# Antibody Fv design against Bacillus subtilis TnrA

Target, the MerR-type helix-turn-helix domain of the transcriptional regulator TnrA: VISIGIVSELTGLSVRQIRYYEERKLIYPQRSSRGTRKYSFADVERLMDIANKREDGVQTAEILKDMRK

Starting Fv, with heavy (HC) and light (LC) chains each numbered sequentially: VH: QVQLVESGGGVVRPGRSLRLSCAASGFTFSDFGMNWVRQAPGKGLEWVAYINKVGNVKYYRDSVKGRFTISRDDSKNTLYLQMNSLRTEDTAVYYCARGRPQATPSSNGIHAMRVWGLGTTVTVSS VL: DIVMTQSPLSLSVTPGEPASISCRSSQSLQVVPGISRLDWYLQKPGHSPQLLIYLGSFRFSGVPDRFSGSGSGTEYTLKISRVEAEDVGVYYCMQSYQPPPTFGQGTKLEIK

This is the structural model for those sequences.
């Protein structure tokens, strides 16, 4: 269970980018009792894959297509 | 296409100065923190210095602190290492290296170095 | 400073056989379960270092899947499932848990 700040540091993605990929249903973070997003290791792995694809120049539309659940 | 090229190495006597440059191309230089790593002849890798993407956080290995200054000029896509008061133990190949894009300018985290230059040789001898 | 200790310092392997390189840190590098700030690099003869594994176990782009990283806390391992001739070089672990980042002393891998 990992906070958005740690996820952002590990992946190099901004908080805005991480929330965008949640909106696009690529990750499903849990909510704490206070409503704070908590990320699983699986969420981090998916966000890391997204970050790596972005660094390789893969366009957002292609990332979304490739990583649908 | 993503490329880092170091220059400015040479042979100098102890006590003198050199400035190394690292020219970046093929990526948005201003998104990344940058590192200098060195390797003495026949020895292992040794991290030297780090600068974050905005230039307001800098780290140095203890043995170079006060003598070396890392800096960057994003308008020229160039990283620098000013090396003053050089000593024989500073003799090494110097590499510049880039991590992943940084999410925040105040991040203190140094990340895995994903892109490396070819290196430039500094020899300090009497 | 966090001290990184590699073993063995030299390794001679028959092509096609597995290899395993250990890296021990003087303190935990774990950020969260499953993720540690421990990276692995290979420096082939005459070349710049190249990243293999980051954050303990993530394989860098273009690195063959015969390379894997594992470990937690203070002990980490790089495994090569089937060594090939192109794997010759010096392997370094590095911690990025706290400044200054520090390397292990290197492990030279040779082919028998």
């Amino acid at each position: 269970v990992i906070s958005i700040g740690i996820v952002s540091e590990l992946t190099g993605l901004s908080v805005r980018q991480i929330r965008y990929y949640e909106e696009r249903k690529l990750i499903y973070p849990q909510r704490s009792s206070r409503g704070t997003r908590k990320y699983s290791f699986a969420d981090v792995e998916r966000l890391m894959d997204i970050a790596n694809k972005r660094e390789d120049g893969v366009q957002t539309a292609e990332i979304l297509k490739d990583m649908r659940k | 296409q993503v490329q880092l090229v170091e220059s400015g190495g040479g042979v100098v006597r102890p006590g003198r100065s050199l400035r190394l440059s690292c020219a970046a191309s093929g990526f948005t230089f201003s998104d990344f923190g940058m590192n200098w790593v060195r390797q003495a002849p026949g020895k292992g890798l040794e991290w030297v210095a780090y600068i974050n993407k905005v230039g307001n956080v800098k780290y140095y290995r203890d043995s170079v602190k006060g003598r070396f200054t890392i800096s960057r000029d994003d308008s020229k896509n160039t990283l620098y290492l000013q090396m003053n008061s050089l000593r024989t133990e500073d003799t090494a190949v110097y590499y510049c290296a880039r991590g992943r894009p940084q999410a925040t300018p105040s991040s203190n985290g140094i990340h895995a170095m994903r892109v490396w230059g070819l290196g430039t040789t500094v020899t300090v001898s009497s | 400073d966090i001290v990184m200790t590699q073993s063995p310092l030299s390794l001679s392997v028959t092509p096609g056989e597995p290899a395993s390189i250990s890296c021990r840190s003087s303190q935990s590098l774990q950020v969260v379960p499953g993720i540690s700030r421990l990276d692995w690099y290979l420096q082939k003869p005459g070349h710049s270092p190249q990243l293999l594994i980051y954050l303990g176990s993530f394989r860098f782009s273009g690195v063959p899947d015969r390379f894997s990283g594992s470990g937690s806390g203070t002990e980490y391992t790089l495994k090569i499932s089937r060594v090939e001739a192109e794997d010759v070089g010096v392997y370094y672990c590095m911690q990025s848990y706290q400044p200054p980042p520090t390397f292990g002393q290197g492990t030279k891998l040779e082919i028998k």

All structures and binding effects described here were inferred by computation, not observed in experiments.

Round 1. LC Gly34Ile had a negative predicted effect relative to the starting parent. In CDR-L1, glycine had only grazed target Phe41, whereas isoleucine rested against Phe41 and Glu45. However, LC Ile35 and LC Phe58 both lost contact with target Phe41, suggesting that the added bulk displaced existing packing.

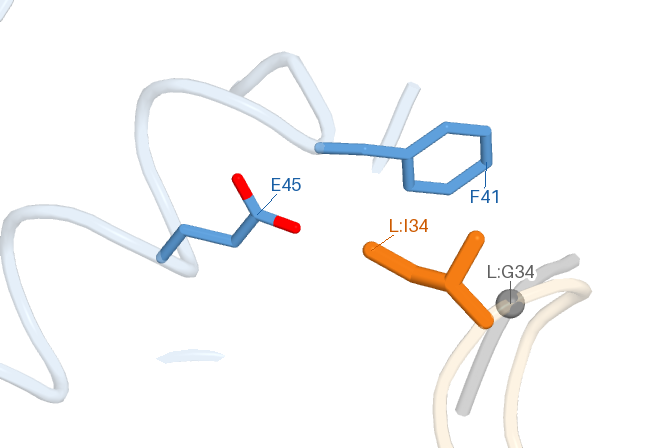
LC Gly34Ile, with the old residue in gray, the new one in orange, and target Phe41 and Glu45 in blue. Here and below, any dashes link polar atoms that lie close in one sampled model; a bond that most other predictions lack is treated as absent in the text.

Round 2. For LC Ile35Tyr, the predicted effect was negative. This CDR-L1 side chain still met the hydrophobic patch of target Leu10, Phe41 and Val44, but LC Val32 lost target Ile2 and LC Phe58 lost target Phe41. The larger ring may have crowded its neighbors.

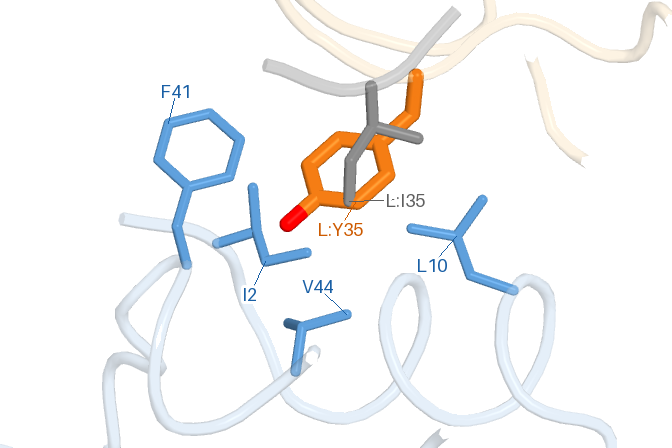
LC Ile35Tyr, with target Ile2, Leu10, Phe41 and Val44.

Round 3. The swap LC Ile35Met gave a negative predicted effect. Methionine kept target Phe41 and Val44 but traded Leu10 for Ile2, and LC Tyr54 lost its hydrogen bond to target Asn52. Hydrophobic character alone was apparently not enough here.

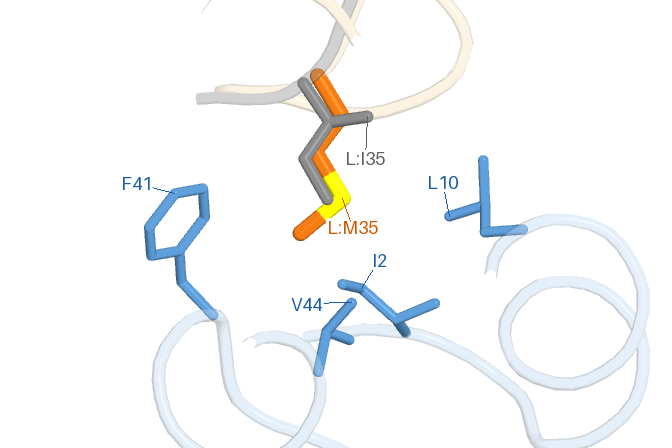
LC Ile35Met beside target Ile2, Leu10, Phe41 and Val44.

Round 4. With HC Pro101Lys + HC Arg114Lys + LC Tyr97His, the predicted effect was positive, and this design became the parent. In CDR-H3, Lys101 kept proline's contact with target Glu55 and added a hydrogen bond through its own backbone, though it lay near the like-charged target Arg54. HC Lys114 retained arginine's hydrogen bond to target Asn52 and salt bridge to Glu55, while LC residue 97 made no lasting contact in either form. HC Phe32 also came to rest on target Glu55. Fuller engagement of that acid may explain the gain, but no swap was isolated.

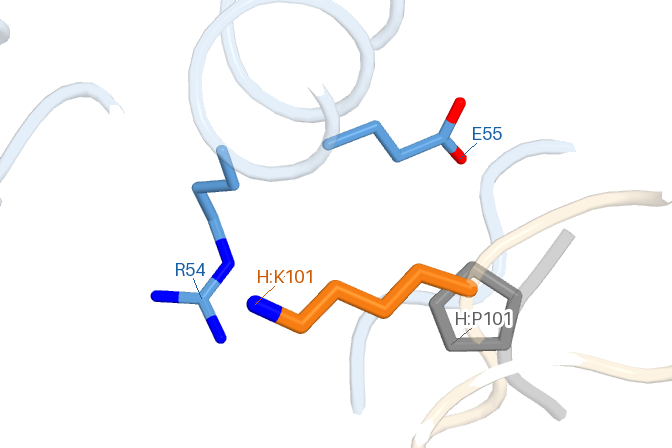
HC Pro101Lys, with target Arg54 and Glu55.

Round 5. LC Val32Phe had a roughly neutral predicted effect, so the parent stayed. Valine in CDR-L1 had touched target Ile2 and Ile6; phenylalanine reached target Val1, Ile2 and Phe41. The gains were perhaps offset as LC Ile35 and LC Leu55 left target Leu10 and HC Lys114 lost its salt bridge.

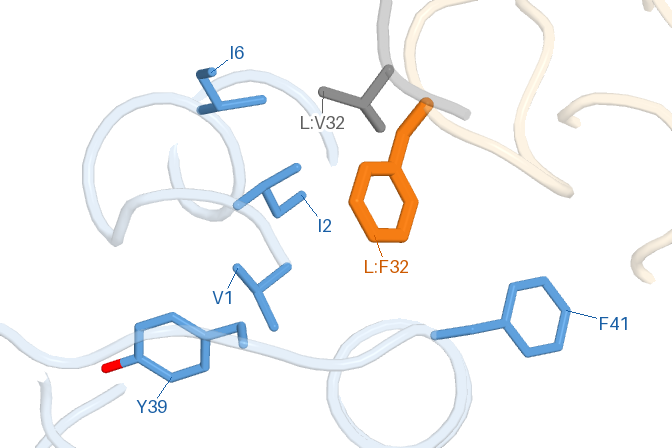
LC Val32Phe among target Val1, Ile2, Ile6, Tyr39 and Phe41.

Round 6. The predicted effect of LC Ile35Trp was negative. Tryptophan kept isoleucine's partners and added target Ile2 and Ser40, so the contacts did not explain the result. With tyrosine and methionine also disfavored, the patch seemed to prefer a compact, branched side chain.

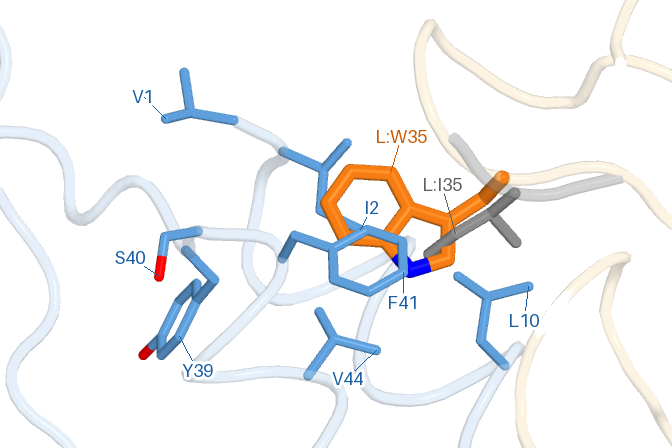
LC Ile35Trp, with target residues including Ile2, Leu10, Ser40, Phe41 and Val44.

Round 7. Together, HC His111Thr + LC Arg37Tyr + LC Pro99Thr produced a negative predicted effect. LC Tyr37 leaned on target Leu10, which arginine had only brushed. HC Thr111 gave up histidine's faint contacts with target Glu9 and Leu10, and LC residue 99 stayed out of steady contact. Elsewhere, HC Ala103 lost its backbone hydrogen bond to target Gly12, and LC Ile35 left target Val44. These indirect losses may have mattered, but could not be assigned to one swap.

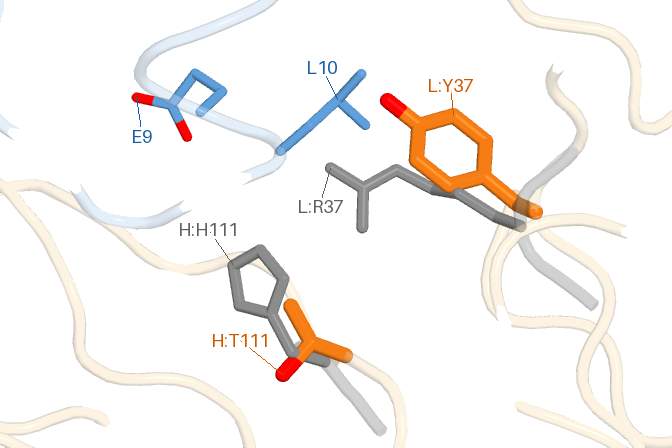
LC Arg37Tyr + HC His111Thr, with target Glu9 and Leu10.

Round 8. For HC Lys101Tyr, the predicted effect came out negative. Tyrosine preserved the contacts with target Glu55, removed the like-charge pairing with Arg54 and hydrogen-bonded to target Gln17, while LC Ile35 lost target Val44. Either that lost packing or the missing positive charge near the glutamate may have outweighed the new bond.

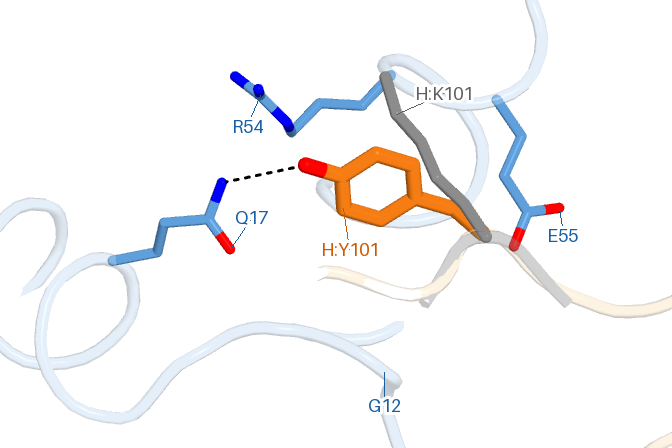
HC Lys101Tyr near target Gly12, Gln17, Arg54 and Glu55.

Round 9. LC Phe60Asn had a positive predicted effect and was carried into the parent. Neither residue at this CDR-L2 position touched the target steadily, so the contacts offered no explanation.

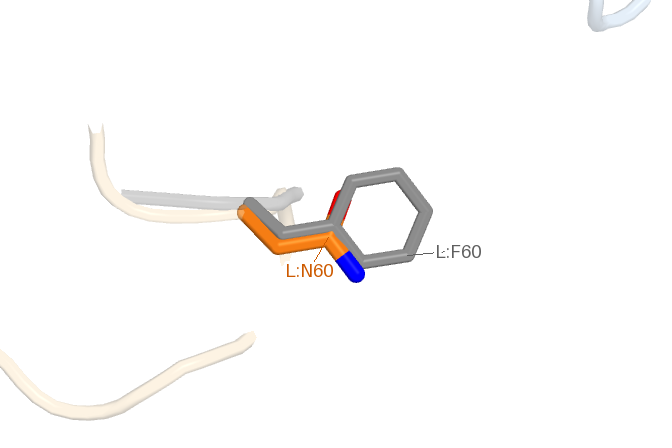
LC Phe60Asn, with no target residue near enough to draw.

Round 10. With HC Arg100Phe, the predicted effect was strongly negative. This CDR-H3 arginine had lain against target Thr11, Gly12 and Glu55, hydrogen-bonded to Asn52 and formed a salt bridge with Glu55. Phenylalanine, whose side chain has neither charge nor hydrogen-bond donor, merely skimmed target Asn52 and Glu55. HC Phe32 and HC Lys101 also lost their hold on that glutamate, suggesting that arginine organized the surrounding contacts.

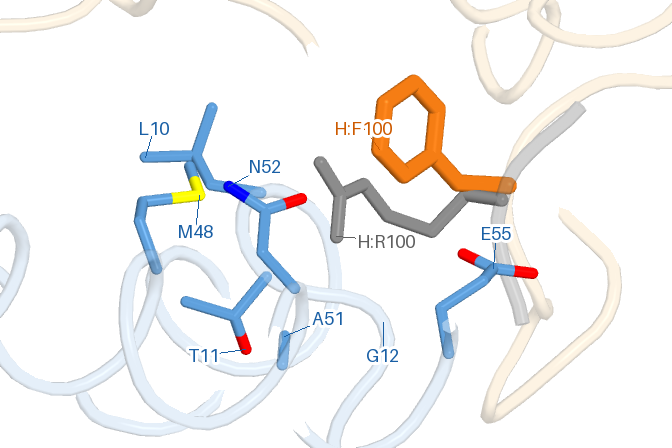
HC Arg100Phe, with target residues including Thr11, Gly12, Asn52 and Glu55.

Round 11. The combination HC Gly99Ala + LC Gly56Leu + LC Ser96Thr had a negative predicted effect. None of these positions held a steady target contact before or after. Yet HC Arg100 lost its hydrogen bond to target Asn52 and its packing against Thr11 and Glu55, bonding instead to the target Leu10 backbone. Replacing flexible glycines may have reshaped the loops, although the swaps were not separated.

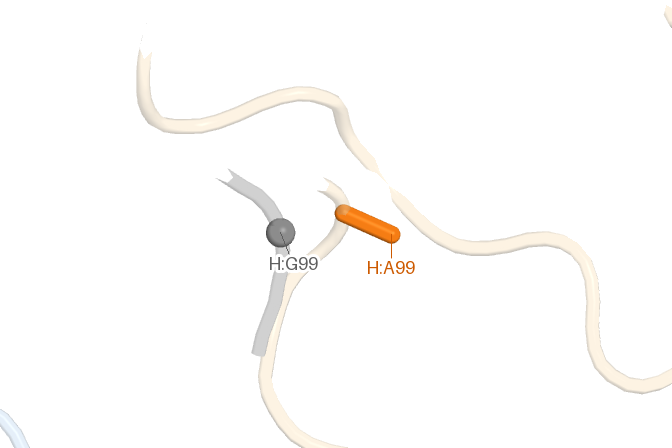
HC Gly99Ala, with no target residue within drawing range.

Round 12. HC Ala103Tyr brought a negative predicted effect. Both residues at this CDR-H3 position made a backbone-to-backbone hydrogen bond with target Gly12 and touched Leu13. Tyrosine exchanged target Ser14 for Gln17 and Arg54, hydrogen-bonding to the latter. The extra contacts left the decline unexplained, though a small residue may fit this target loop better.

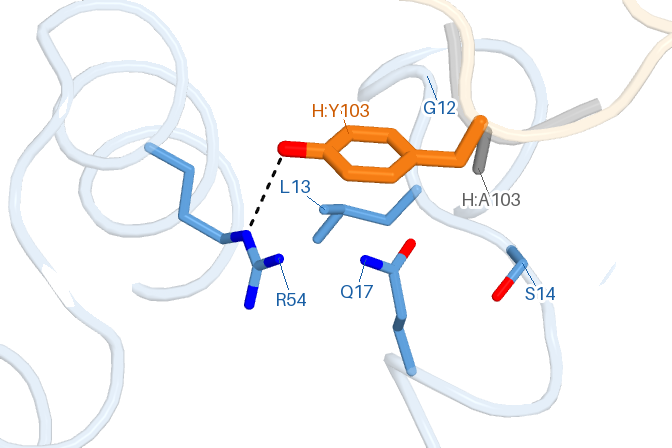
HC Ala103Tyr beside target Gly12, Leu13, Ser14, Gln17 and Arg54.

Round 13. For HC Gly33Ala + HC Thr104Asp + HC Gly109Arg, the predicted effect was positive, making this the new parent. In CDR-H3, Arg109 turned glycine's marginal contact with target Glu9 into packing and a salt bridge, and HC His111 gained a hydrogen bond to that glutamate's backbone. HC Ala33 and HC Asp104 made no lasting target contact. The new charge pair was a plausible cause, but was never tested alone.

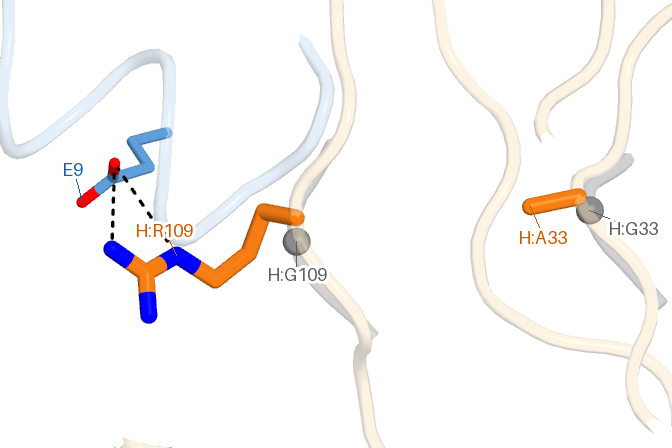
HC Gly109Arg + HC Gly33Ala, with target Glu9.

Round 14. The predicted effect of HC Ser106Asp + HC Arg109Thr + HC His111Thr was slightly negative. HC Thr109 still touched target Glu9 but could not form the salt bridge, and HC Thr111 lacked histidine's hydrogen bond. HC residue 106 had no steady contact either way. This was consistent with a modest contribution from the polar bonds to target Glu9.

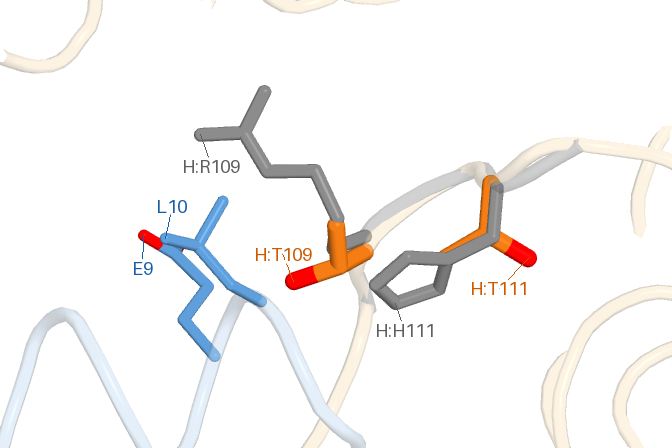
HC Arg109Thr + HC His111Thr, with target Glu9 and Leu10.

The best design was the parent from round 13, carrying the swaps of rounds 4, 9 and 13. It was predicted to be far better than the start, with moderate confidence in its modelled interface.

Final sequence: VH: QVQLVESGGGVVRPGRSLRLSCAASGFTFSDFAMNWVRQAPGKGLEWVAYINKVGNVKYYRDSVKGRFTISRDDSKNTLYLQMNSLRTEDTAVYYCARGRKQADPSSNRIHAMKVWGLGTTVTVSS VL: DIVMTQSPLSLSVTPGEPASISCRSSQSLQVVPGISRLDWYLQKPGHSPQLLIYLGSFRNSGVPDRFSGSGSGTEYTLKISRVEAEDVGVYYCMQSHQPPPTFGQGTKLEIK

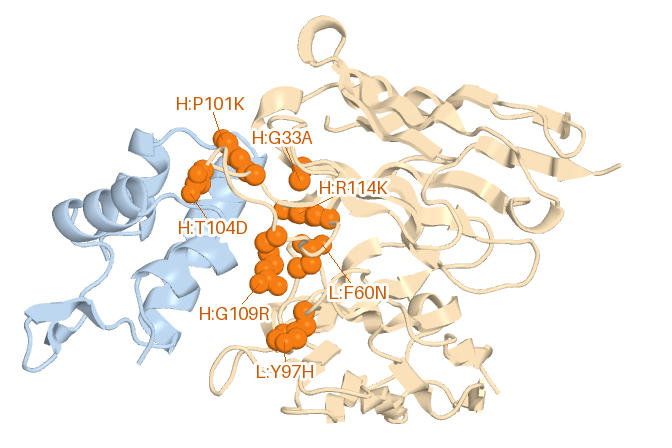
The final complex, with the target in pale blue, the binder in pale orange, and side chains that differ from the start as orange spheres.

Overall, the predictions favored positive CDR-H3 side chains facing the target's acids. The clearest case was HC Arg100, at target Asn52 and Glu55. Support for the others came mostly from combined swaps: HC Lys101 at target Glu55, HC Arg109 alongside LC Arg37 at target Glu9, and HC Lys114, which ended up paired with target Asp56. Alanine was preferred to tyrosine at HC 103, against the target's Gly12 loop.

On the light chain, they favored compact, branched LC Ile35 on target Leu10, Phe41 and Val44, with glycine at LC 34 and asparagine at LC 60. LC Tyr54, Leu55 and Phe58 supplied further hydrophobic packing but were never varied. The predictions argued against removing HC Arg100, adding bulk at LC 34, LC 35 or HC 103, and assuming that extra contacts would improve binding.